# Fitting a nanobody to a cold-shock domain protein

A lysine on one of the target's loops was the landmark of this site, contacted by two of the binder's loops at once. Nearby lay a patch of phenylalanines on the target's strands. The target was a cold-shock domain (CSD)-containing protein, and the binder was a nanobody, with recognition loops CDR1, CDR2 and CDR3.

Target sequence: MIKGTVDRYNEQNGFGFIKSETGENIFVHYTGIEMSGYKSLKPGQEVEFVIVEGQKGPQAARVRPVEQPVAGTTETSEETPNK

Starting nanobody: EVQLVESGGGVVQPGGSLRLSCAASGFTLSDYYMYWYRQAAGIERELIASILGDGSIHYVKSVKGRFTISRDNSENTMYLQMNSLRAEDTGLYYCAKMNYGGNFADVDLDDLTLYWGQGTLVTVSS

Structure prediction before any mutation:
């Protein structure tokens, strides 16, 4: 799996680009997205994927969101219910 | 001169069936990614199915098992067979073509557009 960040993605049309961690822009079509439990791609979203070569050249396949780390590293507990 | 002409829409009872056609001209249908979309009043167009250049077929969950996309390359026509229709299937149904047909390594974002047909109305009401 290669890591990358969604650069642009048109949700209405179902395609866009992923910028790989090596800086290349890779075409993504919605049919290459593994959508188990996930709704859509958003610009800036971190993903993992493979590059496949088809009749029309390279594209991203098996695109999956990378589980977001606990960003900021502080997980705020929801134990202040009366505030 | 690219043209997409949908037909086959109409009024049907819940549980009924319709078959939509998308007649293509000005290009070879099997060379391009092709789609069916629908649009209910007041809502954005919703992708429902696609058939890709290699013949692979994809559906969204809301129609999988009820709708069947196909194409007839000798007639340059794409079809959508709709079974077990429900009220929420009411809307304008469009076929669409990805305008870009070249190598994706060379594609520019400005070339990633869809060409749309005029739409055919499907009404599911009792």
């Amino acid at each position: 799996m290669i890591k990358g960040t969604v650069d642009r993605y048109n949700e209405q049309n179902g395609f866009g680009f992923i910028k790989s961690e090596t800086g290349e822009n890779i075409f993504v079509h919605y049919t290459g997205i593994e959508m188990s439990g996930y709704k859509s791609l958003k610009p800036g979203q971190e993903v993992e994927f493979v590059i496949v070569e088809g009749q029309k050249g390279p594209q991203a396949a098996r695109v999956r969101p990378v589980e977001q780390p606990v960003a900021g590293t502080t997980e705020t507990s929801e134990e202040t219910p009366n505030k | 001169e690219v043209q997409l002409v949908e037909s086959g829409g109409g009024v049907v009872q819940p549980g009924g069936s319709l078959r939509l056609s998308c007649a293509a001209s000005g290009f070879t249908l099997s060379d391009y990614y092709m789609y069916w979309y629908r649009q209910a009043a007041g809502i954005e167009r919703e992708l429902i199915a696609s058939i890709l250049g290699d013949g692979s077929i994809h559906y969204v969950k809301s129609v999988k098992g009820r709708f069947t996309i196909s194409r007839d390359n000798s007639e340059n026509t794409m079809y959508l067979q709709m079974n077990s229709l429900r009220a929420e299937d009411t809307g304008l149904y469009y076929c669409a073509k990805m305008n870009y047909g070249g190598n994706f390594a060379d594609v520019d974002l400005d070339d990633l557009t869809l060409y749309w047909g005029q739409g055919t109305l499907v009404t599911v009401s009792s």

All structures and outcomes here are model predictions, and experiments might show something different. Residues are numbered sequentially along each chain, without an antibody numbering scheme. Each round altered the best design so far, called the reference, and was ranked against it.

Round 1. A105Y replaced a CDR3 alanine that rested against the target's P58. With this change in the binder, predicted affinity fell. The variant could not be placed reliably on the target, perhaps because a tyrosine ring needed more room than the space beside the proline offered.

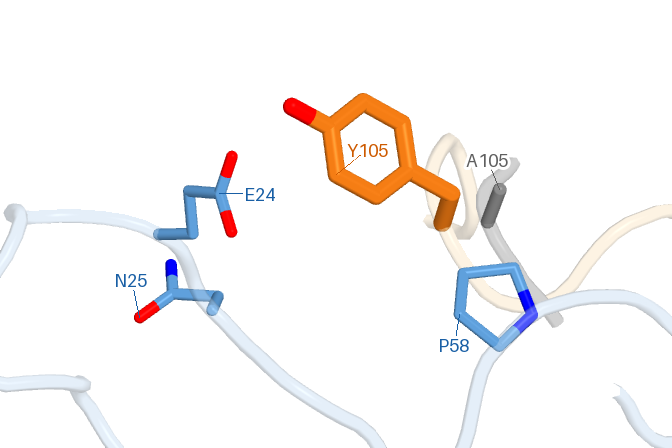
A105Y, with the old side chain in gray, the new one in orange, and target residues E24, N25 and P58 in blue. Throughout, dashed lines are the polar contacts of just the one model drawn; the description keeps to bonds found in a majority of the models.

Round 2. G53S added a small side chain in CDR2, where glycine had only grazed the target's Q55. This binder was predicted to outbind the reference and took its place. The serine formed a hydrogen bond to Q55, suggesting that its hydroxyl made use of a polar partner already within reach.

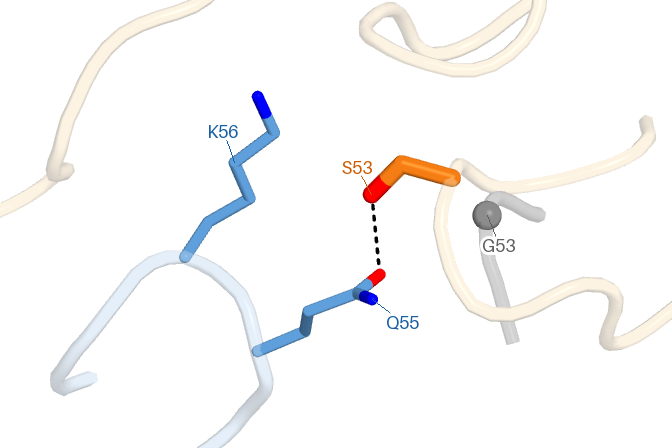
G53S beside target residues Q55 and K56.

Round 3. Y33M, G101S and F104W came together. Y33 in CDR1 had leaned on the target's H29 and hydrogen-bonded to Q59. In CDR3, G101 and F104 both made backbone hydrogen bonds to the target's K56, and F104 also pressed against F27 and K56. The modelled interface was plausibly far less stable. No dependable pose emerged, and the loss could not be assigned to any single change.

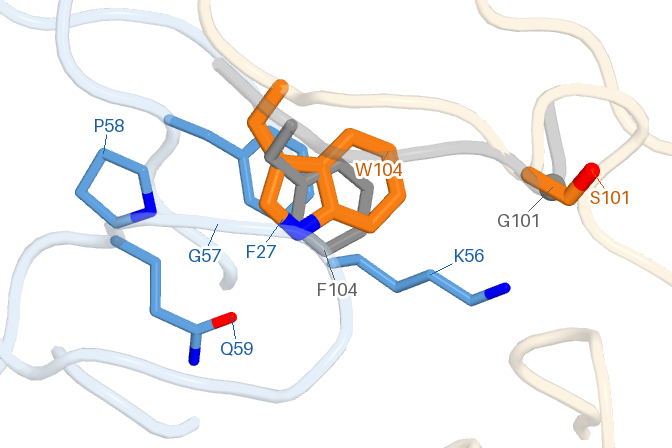
F104W and G101S with target residues F27, K56, G57, P58 and Q59.

Round 4. L114I reshaped a CDR3 leucine lying against the target's N13 and F15. The change was predicted to destabilize the complex severely, and left its geometry uncertain. Isoleucine is the same size as leucine but branches closer to the backbone, so shape probably mattered here as well as hydrophobicity.

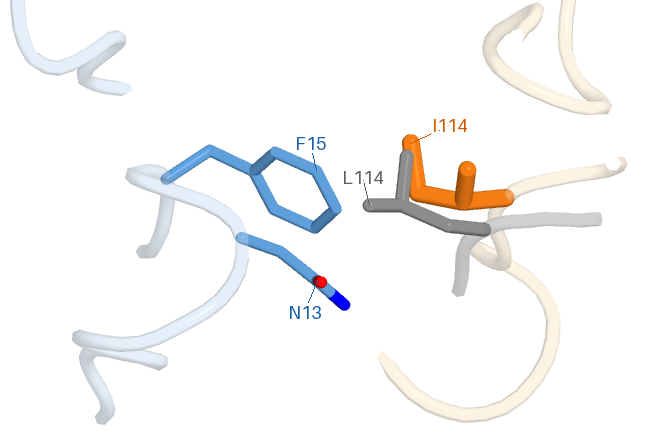
L114I next to the target's N13 and F15.

Round 5. Y33N, S53T and H58S altered the tyrosine that met the target's H29 and Q59, the serine bonded to its Q55, and a CDR2 histidine resting on its T31. With these changes, predicted affinity dropped sharply. No clear binding arrangement was found. Trading two rings for small polar groups may have removed useful packing, though the three effects could not be separated.

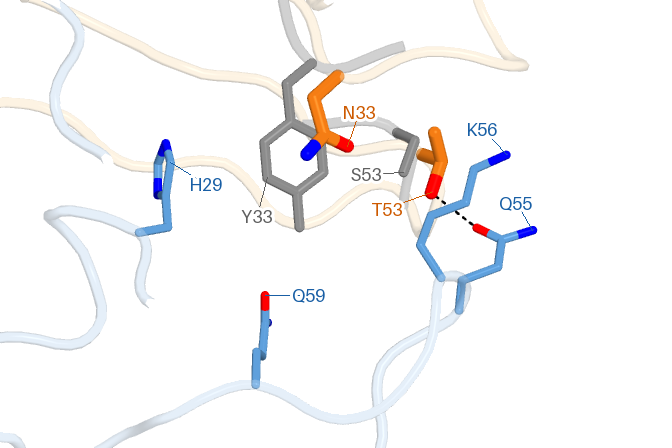
S53T and Y33N with target residues H29, Q55, K56 and Q59.

Round 6. F104M put a flexible chain in place of the ring that sat against the target's F27 and K56. This binder underperformed the reference in the prediction. Methionine kept both contacts and the backbone hydrogen bond with K56, so no lost partner explained the result. A broad, rigid ring may simply have fitted those neighbours better.

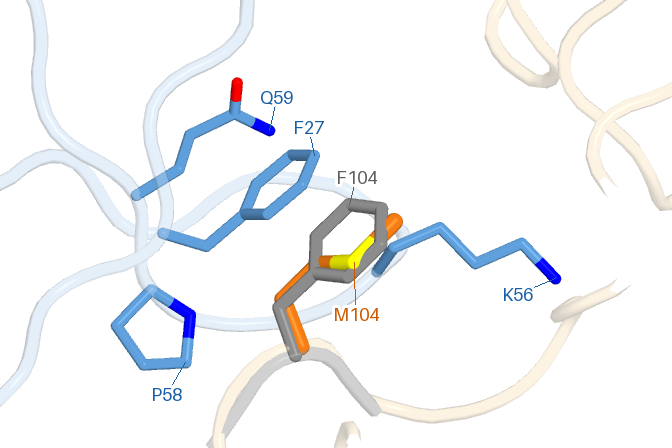
F104M among the target's F27, K56, P58 and Q59.

Round 7. M98Y changed a CDR3 methionine nestled against the target's F15 and F27. The computed interface was plausibly much less stable, with no trustworthy pose to inspect. Aromatic neighbours can welcome another ring, but methionine may have bent into a space that tyrosine could not fit.

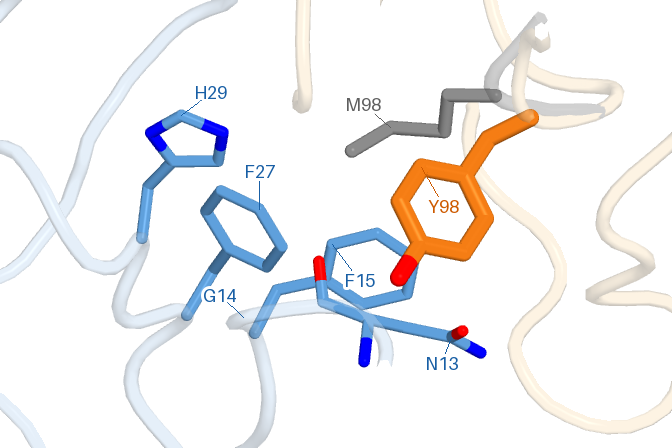
M98Y laid onto the earlier design's pose, with target residues N13, G14, F15, F27 and H29.

Round 8. Y35F removed the hydroxyl from a CDR1 tyrosine that hydrogen-bonded to the target's H29. The predicted outcome was a strongly destabilized complex. The new contacts were uncertain, but because only the hydroxyl differed, losing its hydrogen bond was the likeliest cause.

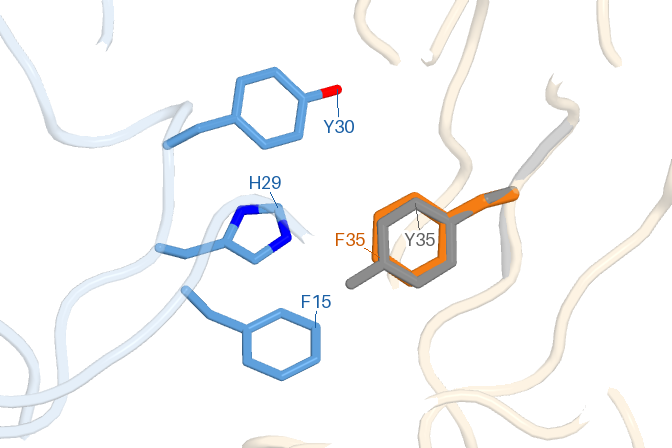
Y35F overlaid on the earlier design's pose, with the target's F15, H29 and Y30.

Round 9. V107I lengthened a CDR3 valine that sat against the target's F17. With isoleucine there, expected affinity fell. The larger residue only skimmed F17. The binder's N103 gained contact with the target's K56, and its L109 with F15 and G16, but its A105 lost P58 and its L112 lost F17. The added bulk seemed to nudge the loop into a poorer fit.

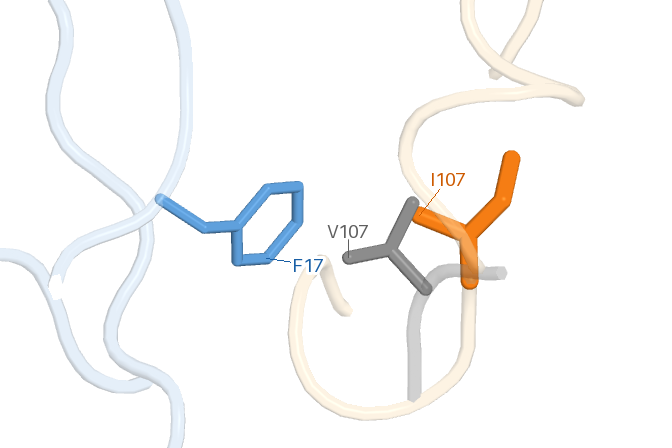
V107I beside the target's F17.

Round 10. D108K reversed the charge of a CDR3 residue that had no consistent contact with the target. This binder was computed to outbind the reference and was carried forward. The lysine only brushed the target's F17, while the binder's V107 gained packing against F27. With no new salt bridge, the benefit may have come through loop shape or overall charge.

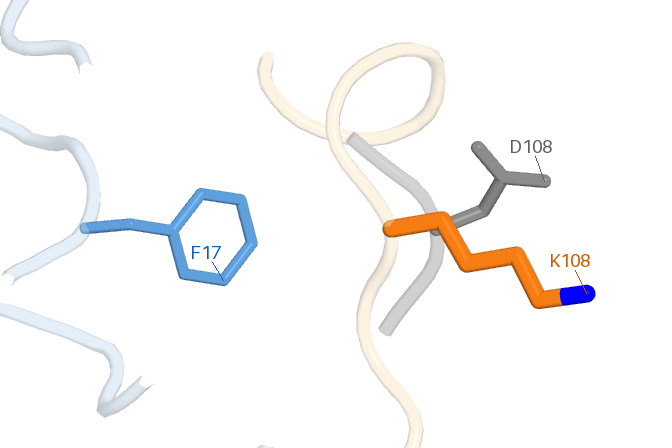
D108K with target residue F17.

Round 11. Y33A stripped away the side chain that lay on the target's H29 and hydrogen-bonded to Q59. The predicted interface was plausibly far less stable, and the binder had no well-defined placement. Alanine probably could replace neither interaction. That reading also fitted the methionine and asparagine variants, although those carried other changes.

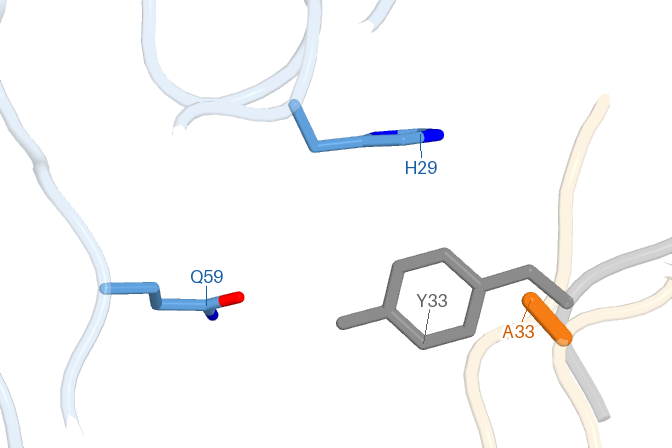
Y33A near the target's H29 and Q59.

Round 12. N103H introduced a ring in CDR3, where asparagine lightly touched the target's K56, G57 and P58. The change destabilized the modelled complex. Histidine settled against K56 and G57, and the binder's F104 reached Q59. However, the binder's R45 lost a backbone hydrogen bond to the target's Q12, and its L52 came away from H29. A closer fit locally may have cost more elsewhere.

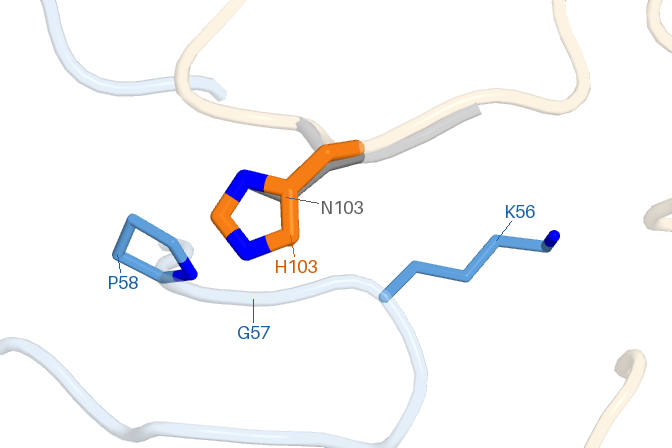
N103H alongside target residues K56, G57 and P58.

Round 13. F104W, L109F and T113Y enlarged three CDR3 residues. On the target, the first had contacted F27 and K56, the second R8 and F17, and the third, faintly, F15. With these changes, predicted affinity rose, and the variant became the reference. W104 kept the old contacts and added a hydrogen bond to the target's Q59, plausibly through its ring NH. F109 spread across the target's R8, Y9, N10, G16 and F17, while Y113 still only grazed F15. The binder's D110 gained a salt bridge with R8 and its N103 packed against K56, although its D54 lost a backbone hydrogen bond to Q55 and its V107 left F17 and F27. Broader aromatic coverage probably helped, but the credit belonged to the set. Tryptophan's presence here suggested that it had not caused round 3's loss alone.

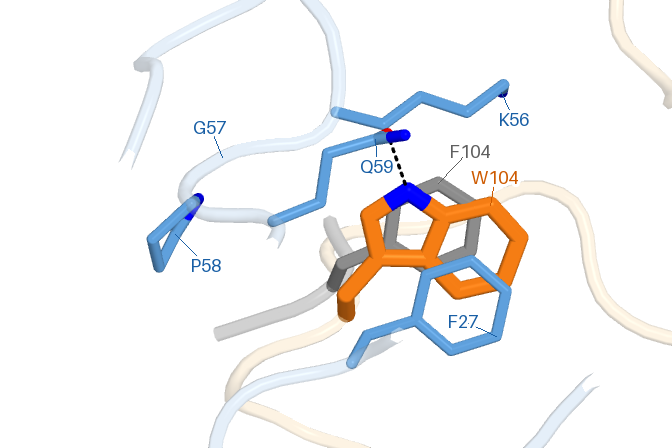
F104W with the target's F27, K56, G57, P58 and Q59.

Round 14. Y113T restored threonine where tyrosine had scarcely reached the target's F15. This binder was predicted to underperform the reference, so Y113 stayed. Threonine touched F15 just as lightly. The binder's W104 gained packing on the target's P58 and Q59, and its V107 regained F17, but its N103 lost K56 and its F109 lost Y9 and N10. The reversal isolated a benefit from Y113, perhaps in positioning the rest of the loop.

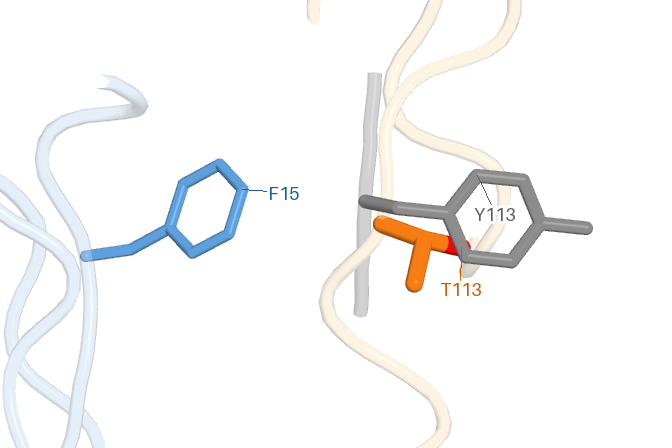
Y113T beside target residue F15.

Round 15. G102S replaced a CDR3 glycine in marginal contact with the target's K56. The modelled interface was plausibly much less stable. Serine's contact was equally marginal, and the binder's N103 stopped packing against K56, which hardly explained so large a drop. The loop may have needed a backbone bend that glycine adopts more easily.

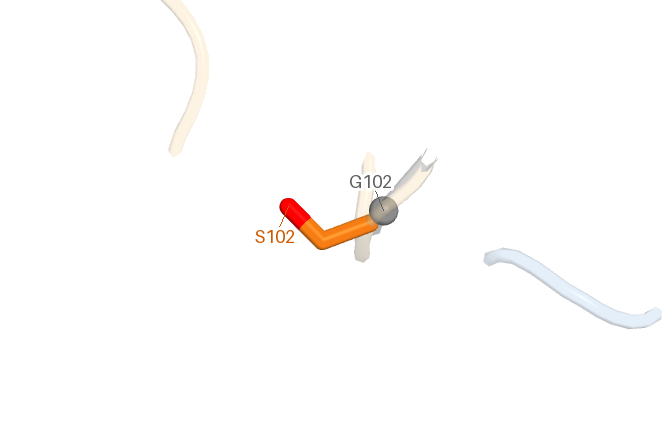
G102S, with no target residue close enough to be drawn.

Round 16. D31E lengthened a CDR1 residue whose backbone hydrogen-bonded to the target's K56. The change left the complex's predicted stability about the same, and the reference was kept. Glutamate preserved both the charge and the bond, as seemed reasonable for a contact made through the backbone.

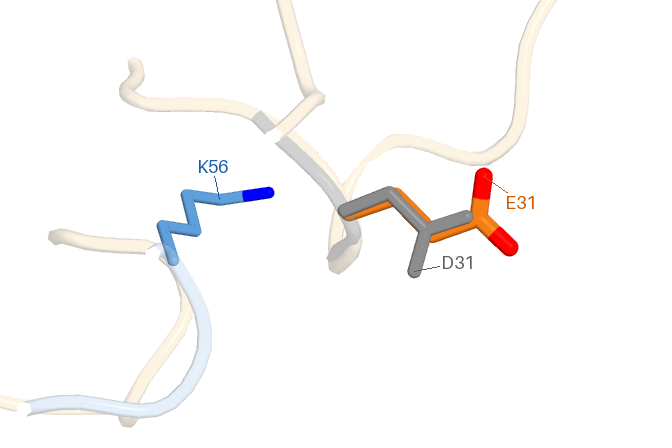
D31E next to the target's K56.

The best design was the one from round 13, carrying G53S, F104W, D108K, L109F and T113Y. It ranked far above the start, with a confidently predicted interface.

Final nanobody: EVQLVESGGGVVQPGGSLRLSCAASGFTLSDYYMYWYRQAAGIERELIASILSDGSIHYVKSVKGRFTISRDNSENTMYLQMNSLRAEDTGLYYCAKMNYGGNWADVKFDDLYLYWGQGTLVTVSS

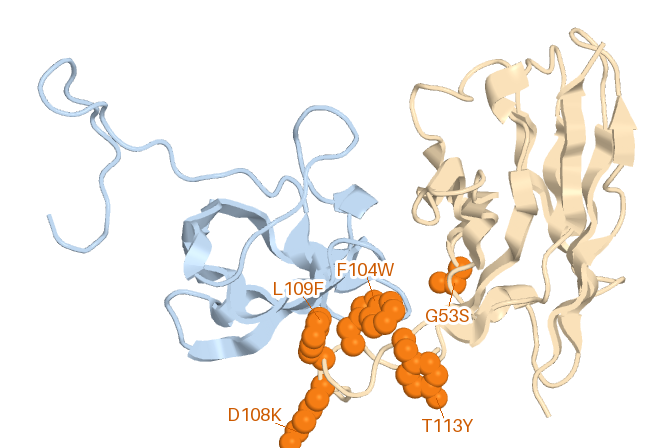
The whole final complex, with the target in pale blue, the binder in pale orange, and side chains that differ from the start as orange spheres.

Against this target, the predictions favored a well-fitted hydrophobic CDR3 over the target's F15, F17 and F27, supplied by the binder's M98, W104, F109, L112 and L114. They preferred W104 and F109 as part of a set with Y113, with D110 paired to the target's R8. Around that patch, they favored binder tyrosines at 33 and 35 for the target's H29 and Q59, and backbone hydrogen bonds from binder positions 31, 101 and 104 to its K56. S53 and K108 also helped the binder, though neither was among its main contacts in the final model.

The predictions argued against removing the binder's Y33 side chain, Y35 hydroxyl or ring at 104, moving the branch at 114, and adding bulk at 98, 102, 103, 105 or 107. They favored rings where there seemed to be room, with small or flexible residues kept between them.